The target was a bacterial chorismate mutase.

Target sequence: MKVIRGAITTENTREDIFKDTVILIEEIMRRNGLKKENLISIFFSATKDLTAAYPAEAVRKEMEFDDVPMMCFQEMEVNGSLPKCIRVAIFTNIDEKQEVKHVYLKEAKNLRPDLA

Starting binder, a nanobody (both chains numbered sequentially): EVQLQESGGGLVQAGGSLRLSCAASGSDLHPLRMGWYRQAPGKQREVVAVIYSWKDPYYVDSVKGRFTISRDNAKNTVYLQMNSLKPEDTAVYYCNVIALAGKRVSEWGKGTLVTVSS

Predicted structure:
């Protein structure tokens, strides 16, 4: 079992949260060669300034992940932290020997500048 | 507004090949699913092939190994490479795109005729 992390910044509208969440999940899946059957569960967090929609709803409806367990959390409020940020952890059934590629997009690249 | 531009249909002899193209355009367009469907005279429209952003492509059994669907994300274009064509492949082929463009949208092309002569 391997866990893959990622993050993206967005705007607080339903349309932007949906689009940016889908972009993040698509890129994680593409870079790691994932299919839906590899997904055990998906956990999202969103900063408190993102209130217009659930990231999990975006994935369930737009990517047809009806049978993938998901949960959304509010991210810890920490002084100086990146605002308008959706973070994700994807639990996968891929081989433990497989190298994983964590994905940070848009302004969330600033969370891991070492990962380019 | 999403617009579709289809091309590549025509007349071909059995055993021949054709490549269909469908370019999708629109503001803030993010395609999720793109596909080809066909309708033969007197038949209902059927799925031929579908390409997704999150899983492997689907093919109807009658075209597996002969047809290949692919996409170019930079051009928002889907292709259908049709090899080893048979007279029973004769139909009007329709492109369908499901995308995010603000809201979720589903658009159909006008269709392109493929005729396979024996």
């Amino acid at each position: 079992m391997k866990v893959i992390r990622g993050a993206i910044t967005t705007e607080n509208t339903r349309e932007d949260i949906f689009k940016d969440t889908v972009i993040l999940i698509e890129e994680i899946m593409r870079r790691n060669g994932l299919k839906k059957e590899n997904l055990i569960s998906i956990f999202f967090s969103a900063t408190k300034d993102l209130t217009a929609a659930y990231p999990a709803e975006a994935v369930r409806k737009e990517m047809e992940f009806d049978d993938v367990p998901m949960m959304c959390f509010q991210e810890m409020e920490v002084n100086g932290s990146l605002p308008k940020c959706i973070r994700v952890a994807i639990f996968t059934n891929i081989d433990e020997k497989q190298e994983v590629k964590h994905v940070y997009l848009k302004e969330a690249k600033n969370l891991r500048p070492d990962l380019a | 507004e999403v617009q579709l531009q289809e091309s590549g249909g025509g007349l071909v002899q059995a055993g021949g090949s054709l490549r269909l193209s469908c370019a999708a355009s629109g503001s803030d367009l993010h395609p999720l699913r793109m596909g080809w469907y066909r309708q033969a005279p007197g038949k209902q429209r059927e799925v031929v092939a579908v390409i997704y952003s999150w899983k492997d492509p689907y093919y109807v059994d009658s075209v597996k190994g002969r047809f290949t669907i692919s996409r170019d994300n930079a051009k928002n274009t889907v292709y259908l490479q049709m090899n080893s064509l048979k007279p029973e492949d004769t139909a009007v082929y329709y492109c369908n795109v499901i995308a995010l463009a603000g809201k979720r949208v589903s658009e159909w092309g006008k269709g392109t005729l493929v005729t396979v002569s024996s």

All structures and effects on binding were computed, and none was measured experimentally.

## Round 1: R33E

R33E in the binder's CDR1 greatly reduced predicted binding. The arginine had formed a salt bridge with target E64, whereas the variant could not be placed reliably on the target. Putting one carboxylate opposite another probably turned attraction into repulsion. The starting design remained the template.

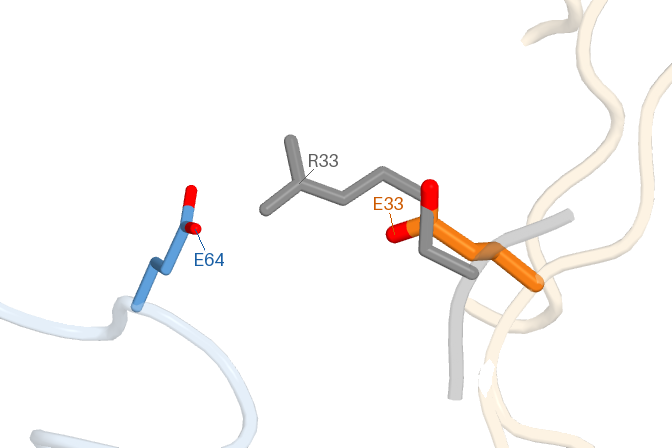
Binder substitution R33E near target E64, with the old side chain in gray, the new one in orange and the target in blue. Dashes in these pictures mark polar contacts in a single prediction; the text follows the consensus of the predictions, so the two can differ.

## Round 2: H30Y+L100W

Predicted binding was greatly improved by H30Y+L100W. In CDR1, Y30 preserved the histidine's contacts, lying against target I23 and E26 and hydrogen-bonding to E26. In CDR3, L100 had rested on target K19, V22 and E62. W100 kept these contacts, extended to target E15 and F18, and formed a hydrogen bond with E15. Binder R104 also gained a backbone hydrogen bond to target E15, while binder D56 lost its salt bridge with target K35.

The broad indole ring probably suited this helical surface by covering more nonpolar area while offering an NH donor, although neither substitution was tested alone. Both were carried into the template.

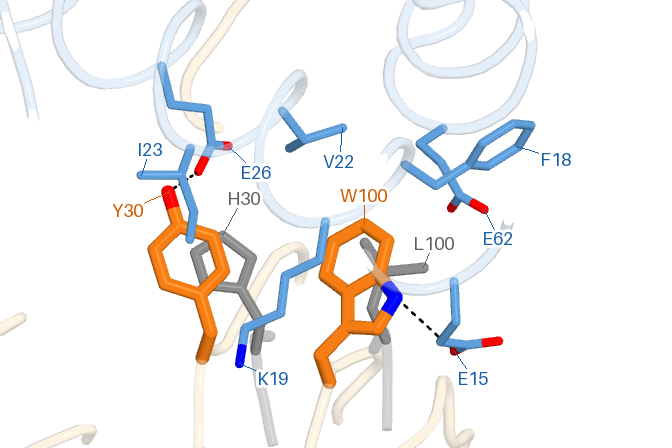
L100W and H30Y with target E15, F18, K19, V22, I23, E26 and E62.

## Round 3: W54F+R104T

W54F+R104T caused a large reduction in predicted binding and left no dependable model of the complex. In CDR2, W54 had packed against target M29, M63, E64 and F65, with a hydrogen bond to the M63 backbone and a backbone-to-backbone bond with target K36. In CDR3, R104 had lain against target E62 and formed a salt bridge with it. Phenylalanine lacks the indole donor, and threonine is short and uncharged, so either change could have been responsible. The template was kept.

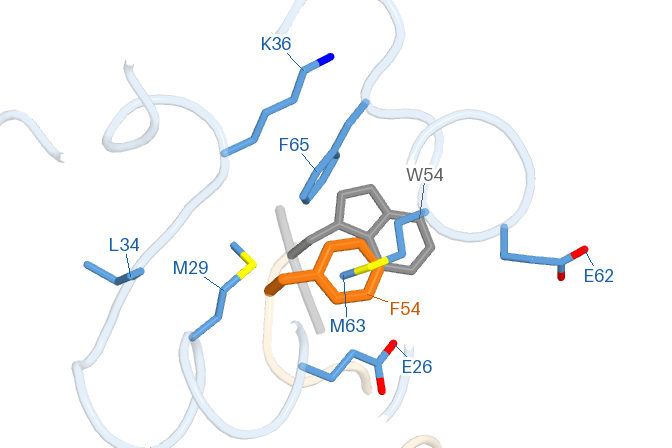
W54F with target E26, M29, L34, K36, E62, M63 and F65.

## Round 4: L32M+S53M

With L32M+S53M, predicted binding was sharply reduced. L32 in CDR1 had rested on target E62, and S53 in CDR2 had sat against target E26 and hydrogen-bonded to it. The variant's position on the target was uncertain. Methionine cannot replace the serine hydroxyl and may have been too long for that space, but its effect was not separated from that of L32M. Neither was retained.

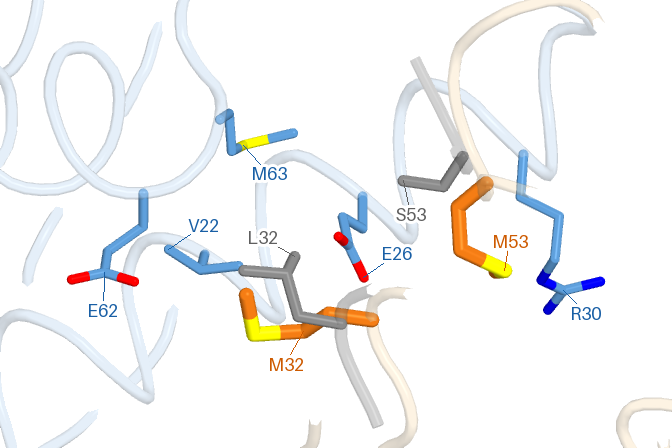
S53M and L32M with target V22, E26, R30, E62 and M63.

## Round 5: Y30H+K55A

Y30H+K55A reduced predicted binding substantially. The restored H30 still contacted target I23 and hydrogen-bonded to E26, but no longer packed against E26. In CDR2, K55 had formed a salt bridge with target E64, whereas A55 made no lasting contact. Binder L32 also lost its packing on target E62, and binder W54 its backbone bond with target K36. Renewed pairing of binder D56 with target K35 evidently did not compensate for the smaller ring and missing charge. The template stayed as it was.

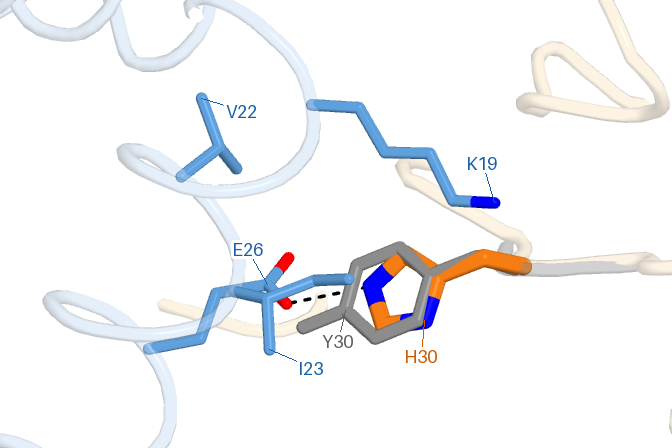
Y30H with target K19, V22, I23 and E26.

## Round 6: P31H+W100M

Predicted binding was much reduced after P31H+W100M, and no reliable complex was obtained. P31 in CDR1 had made no persistent target contact, whereas binder W100 had spanned target E15, F18, K19, V22 and E62. Methionine offers neither a flat ring nor a donor for target E15, which may explain the result, although the histidine could also have disturbed CDR1. The pair was discarded.

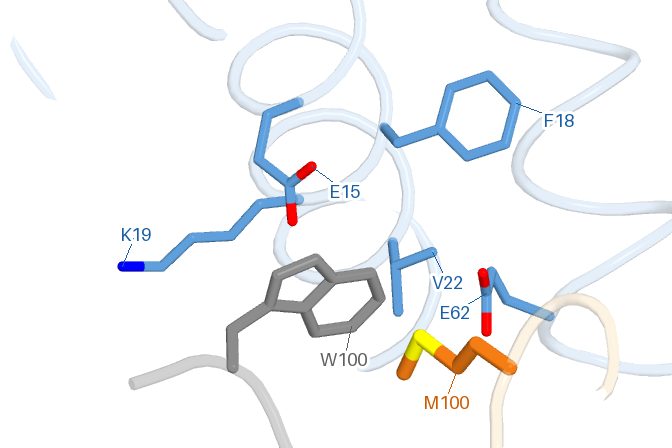
W100M, superimposed on the template complex, with target E15, F18, K19, V22 and E62.

## Round 7: Y30V+R104H

A large reduction in predicted binding followed Y30V+R104H, with no well-defined docking arrangement. Valine could not supply the side-chain hydrogen bond that binder Y30 had made to target E26. Histidine, shorter than arginine and mostly neutral, was probably a poor partner for target E62. The two effects could not be separated, and the template was kept.

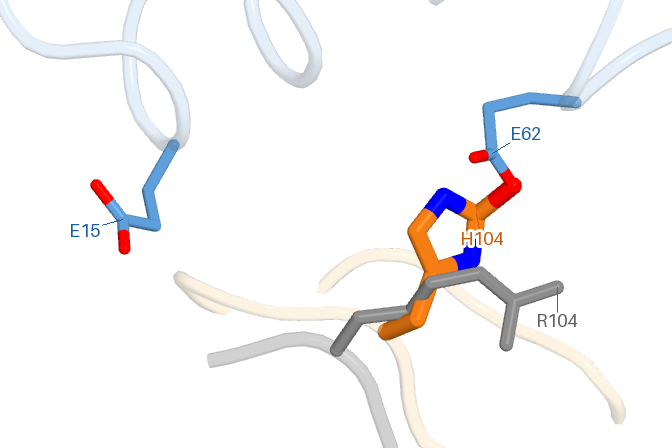
R104H with target E15 and E62.

## Round 8: D56K+R104I

D56K+R104I strongly reduced predicted binding, and the variant had no trustworthy placement. D56 in CDR2 had no stable target contact in the template, but it had paired with target K35 in other models, so a lysine there may have been repelled. Isoleucine at binder position 104 removed the charge that had paired with target E62. Neither substitution was carried forward.

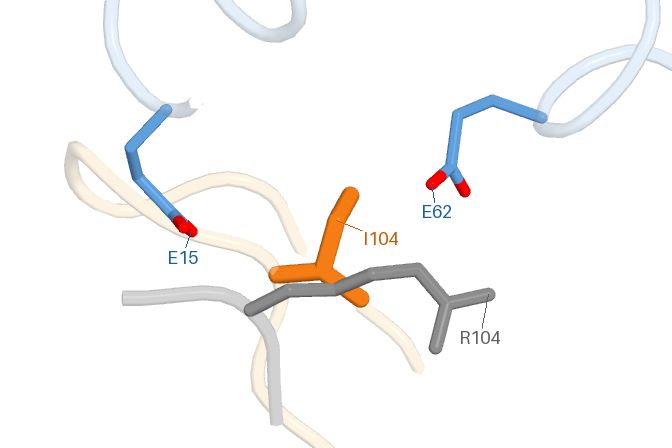
R104I, overlaid on the template complex, with target E15 and E62.

## Round 9: P31V

Predicted binding was improved by P31V in CDR1. The proline had made no lasting contact, and the valine only grazed target E26, so contacts did little to explain the gain. Removing proline's backbone constraint may have helped the loop position the neighboring binder residues Y30 and L32. V31 entered the template.

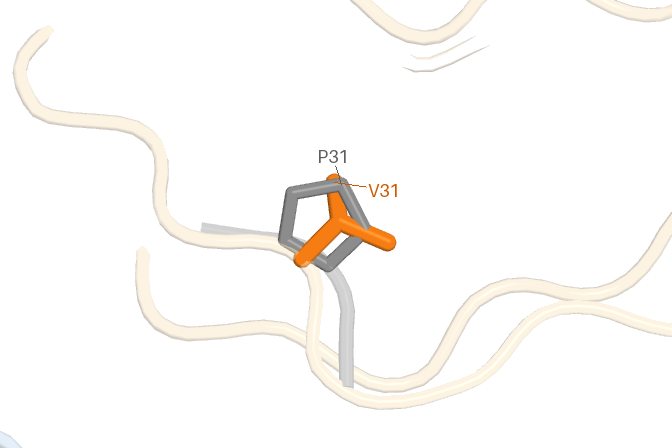
P31V, with no target residue near enough to be drawn.

## Round 10: R104Y

On its own, R104Y greatly reduced predicted binding. The arginine had packed against target E62, formed a salt bridge with it and hydrogen-bonded through its backbone to target E15. With tyrosine, no reliable complex emerged. Together with the threonine, histidine and isoleucine variants, this suggested that the acidic site needed a long, positively charged side chain rather than bulk alone. The template kept R104.

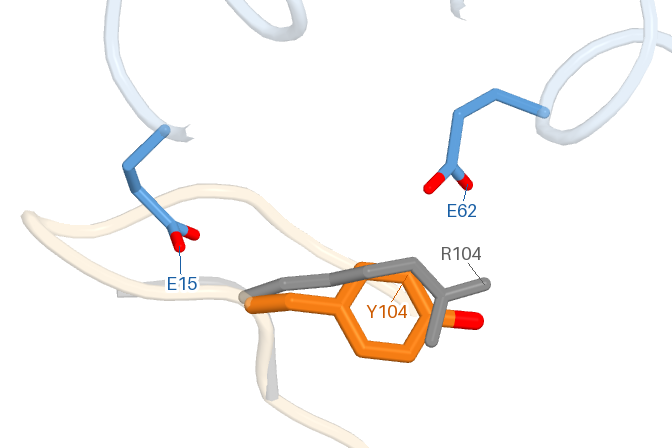
R104Y, superimposed on the template complex, with target E15 and E62.

## Round 11: W100Q+K103R

W100Q+K103R left predicted binding far below that of the template, and the binder's placement was uncertain. K103 in CDR3 had only brushed target E15, and arginine preserved its charge. The likelier cause was therefore the loss of binder W100, since glutamine can donate a hydrogen bond but offers little nonpolar surface to target F18 and V22. This was not tested separately, and both substitutions were dropped.

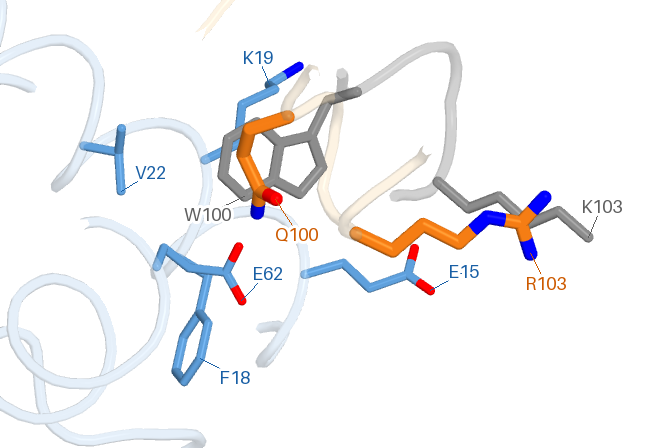
W100Q and K103R with target E15, F18, K19, V22 and E62.

## Round 12: D28Q

Predicted binding was essentially unchanged by D28Q in CDR1. The aspartate's salt bridge with target K19 disappeared, and glutamine made no persistent contact. Binder W100 also lost its packing and hydrogen bond with target E15. These interactions apparently contributed little in this setting, perhaps because they competed with water. The template retained D28.

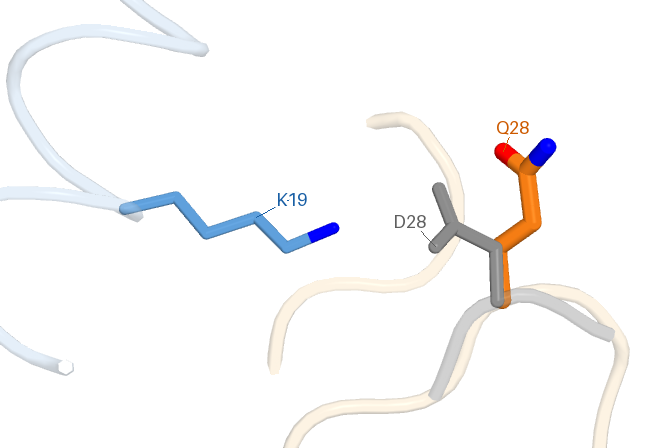
D28Q with target K19.

## Round 13: R33L+Y58E

R33L+Y58E improved predicted binding. Binder R33 gave up its salt bridge with target E64, and L33 made no stable contact. Position 58 in CDR2 had no lasting contact as either tyrosine or glutamate. The contacts thus did not explain the gain, and neither substitution could be credited alone.

The R33 salt bridge was nevertheless dispensable here, possibly because binder K55 also paired with target E64. This was consistent with repulsion as the cause in round 1. Both substitutions joined the template.

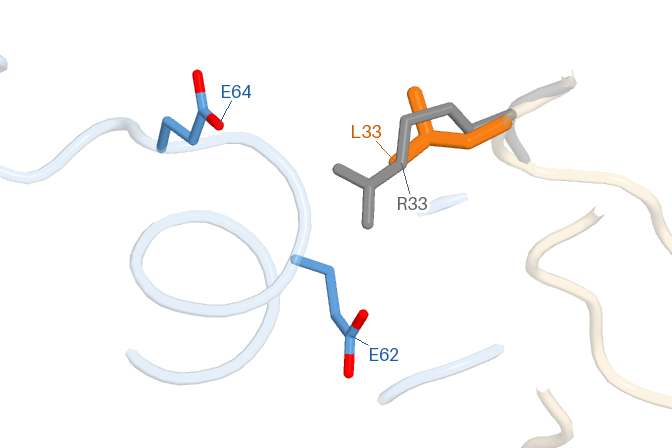
R33L with target E62 and E64.

## Round 14: Y52H+K55R

Predicted binding was heavily reduced with Y52H+K55R, both in CDR2. Y52 had lightly touched target E64, while H52 had no steady contact. R55 kept the salt bridge with target E64 and added a hydrogen bond to the target M63 backbone. Binder W54 gained packing on target E26, and binder D56 paired with target K35.

However, binder L32 lost its packing on target E62, binder S53 its packing on target E26, and binder W54 its backbone bond with target K36. A shift in how the loops sat probably outweighed the new contacts. The template was not changed.

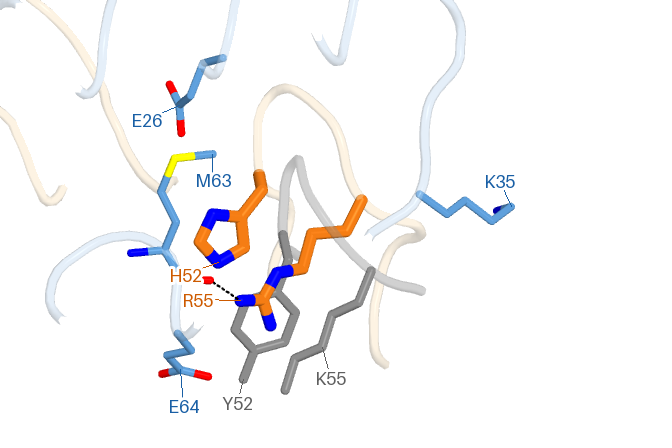
K55R and Y52H with target E26, K35, M63 and E64.

## Round 15: L32S+K103M

L32S+K103M produced a steep reduction in predicted binding. Binder S32 exchanged the leucine's packing on target E62 for a hydrogen bond to target E26, while binder M103, like the lysine, only skimmed target E15. Binder S53 lost its own hydrogen bond to target E26, and binder W54 lost both its bond to the target M63 backbone and its packing on E64. The new serine may have competed with binder S53 and unsettled CDR2, though K103M could have contributed. Neither was kept.

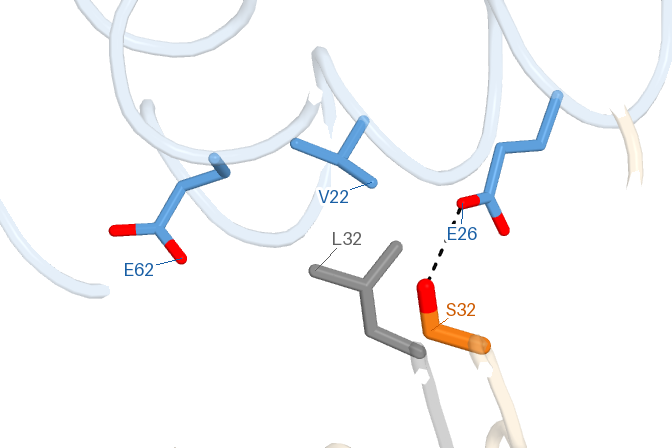
L32S with target V22, E26 and E62.

## Round 16: Y30R+K55Q

For Y30R+K55Q, predicted binding was greatly reduced. Binder R30 kept contact with target I23 and formed a salt bridge with target E26, but lacked the tyrosine's packing on E26. Binder Q55 lay against target K36 instead of pairing with E64. Packing of binder S53 on target E26 and of binder W54 on target K36 was lost, as was the salt bridge from binder D28 to target K19. Binder D56 also approached the like-charged target E37. The new salt bridge apparently could not offset these changes, and the template stood.

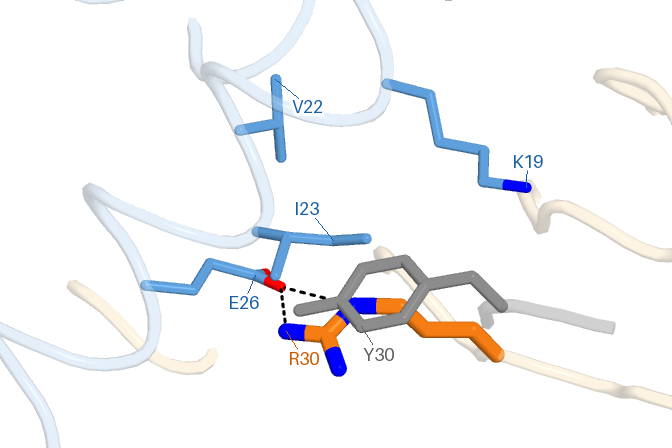
Y30R with target K19, V22, I23 and E26.

## Round 17: G102L

G102L in CDR3 reduced predicted binding by a wide margin. The glycine had been in marginal contact with target E15, and leucine made no lasting contact. Binder D56 regained its salt bridge with target K35, but binder D28 lost its pairing with target K19, binder L32 its packing on target E62, and binder W54 its backbone bond with target K36. Glycine may have allowed a loop conformation that seated the whole binder, and it was retained.

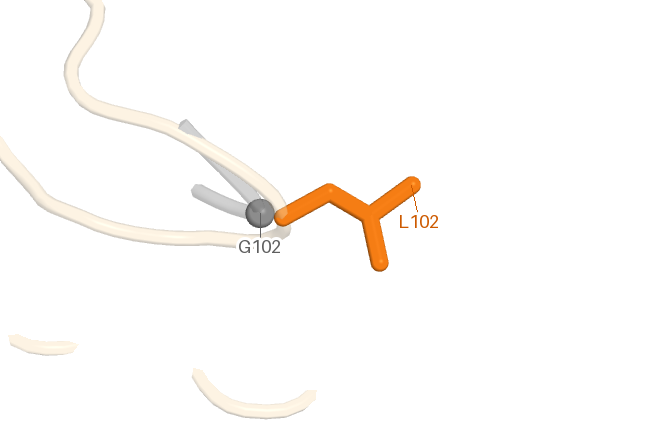
G102L, with no target residue within drawing range.

## Round 18: Y30S+K103H

Y30S+K103H gave much reduced predicted binding and no dependable complex. Serine kept a hydroxyl but was probably too short to cover target I23 and E26 as binder Y30 had. Histidine at binder position 103 also removed most of the positive charge near target E15, so the cause remained unresolved. The template was kept.

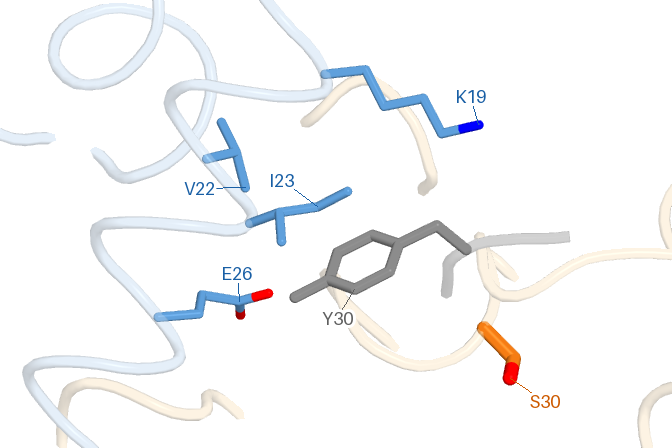
Y30S, overlaid on the template complex, with target K19, V22, I23 and E26.

## Final design and target preferences

The best design came from round 13 and carried H30Y+P31V+R33L+Y58E+L100W. Its interface was modelled with confidence, and predicted binding was greatly improved over the starting nanobody.

Final sequence: EVQLQESGGGLVQAGGSLRLSCAASGSDLYVLLMGWYRQAPGKQREVVAVIYSWKDPEYVDSVKGRFTISRDNAKNTVYLQMNSLKPEDTAVYYCNVIAWAGKRVSEWGKGTLVTVSS

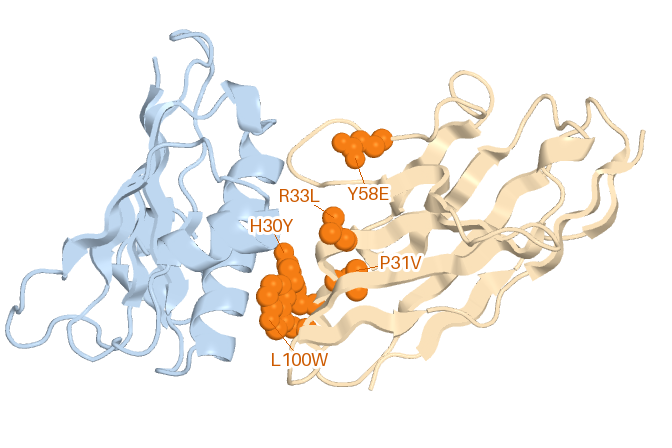
The final complex, with the target in pale blue, the binder in pale orange and side chains that differ from the start as orange spheres.

The predictions favored large aromatic side chains able to donate hydrogen bonds: binder Y30 against target I23 and E26, binder W100 across target E15, F18, K19, V22 and E62, and binder W54 against target M29, K36 and M63 to F65. They also favored positive charges facing the acidic stretch, with binder R104 at target E62 and binder K55 at target E64. Around these, the best design kept a small hydroxyl at binder S53 for target E26, a nonpolar binder L32 on target E62, and valine at position 31 and glycine at 102 in its loops. Of these preferences, only those at 31, 102 and 104 rested on single substitutions.

The predictions disfavored an acidic residue at binder position 33, a neutral one at 104, leucine at 102, and variants that shrank the aromatic side chains. Salt bridges from binder positions 28, 33 and 56 appeared dispensable, and new polar contacts brought no net predicted benefit when the packing and backbone hydrogen bonds around binder W54 were disturbed.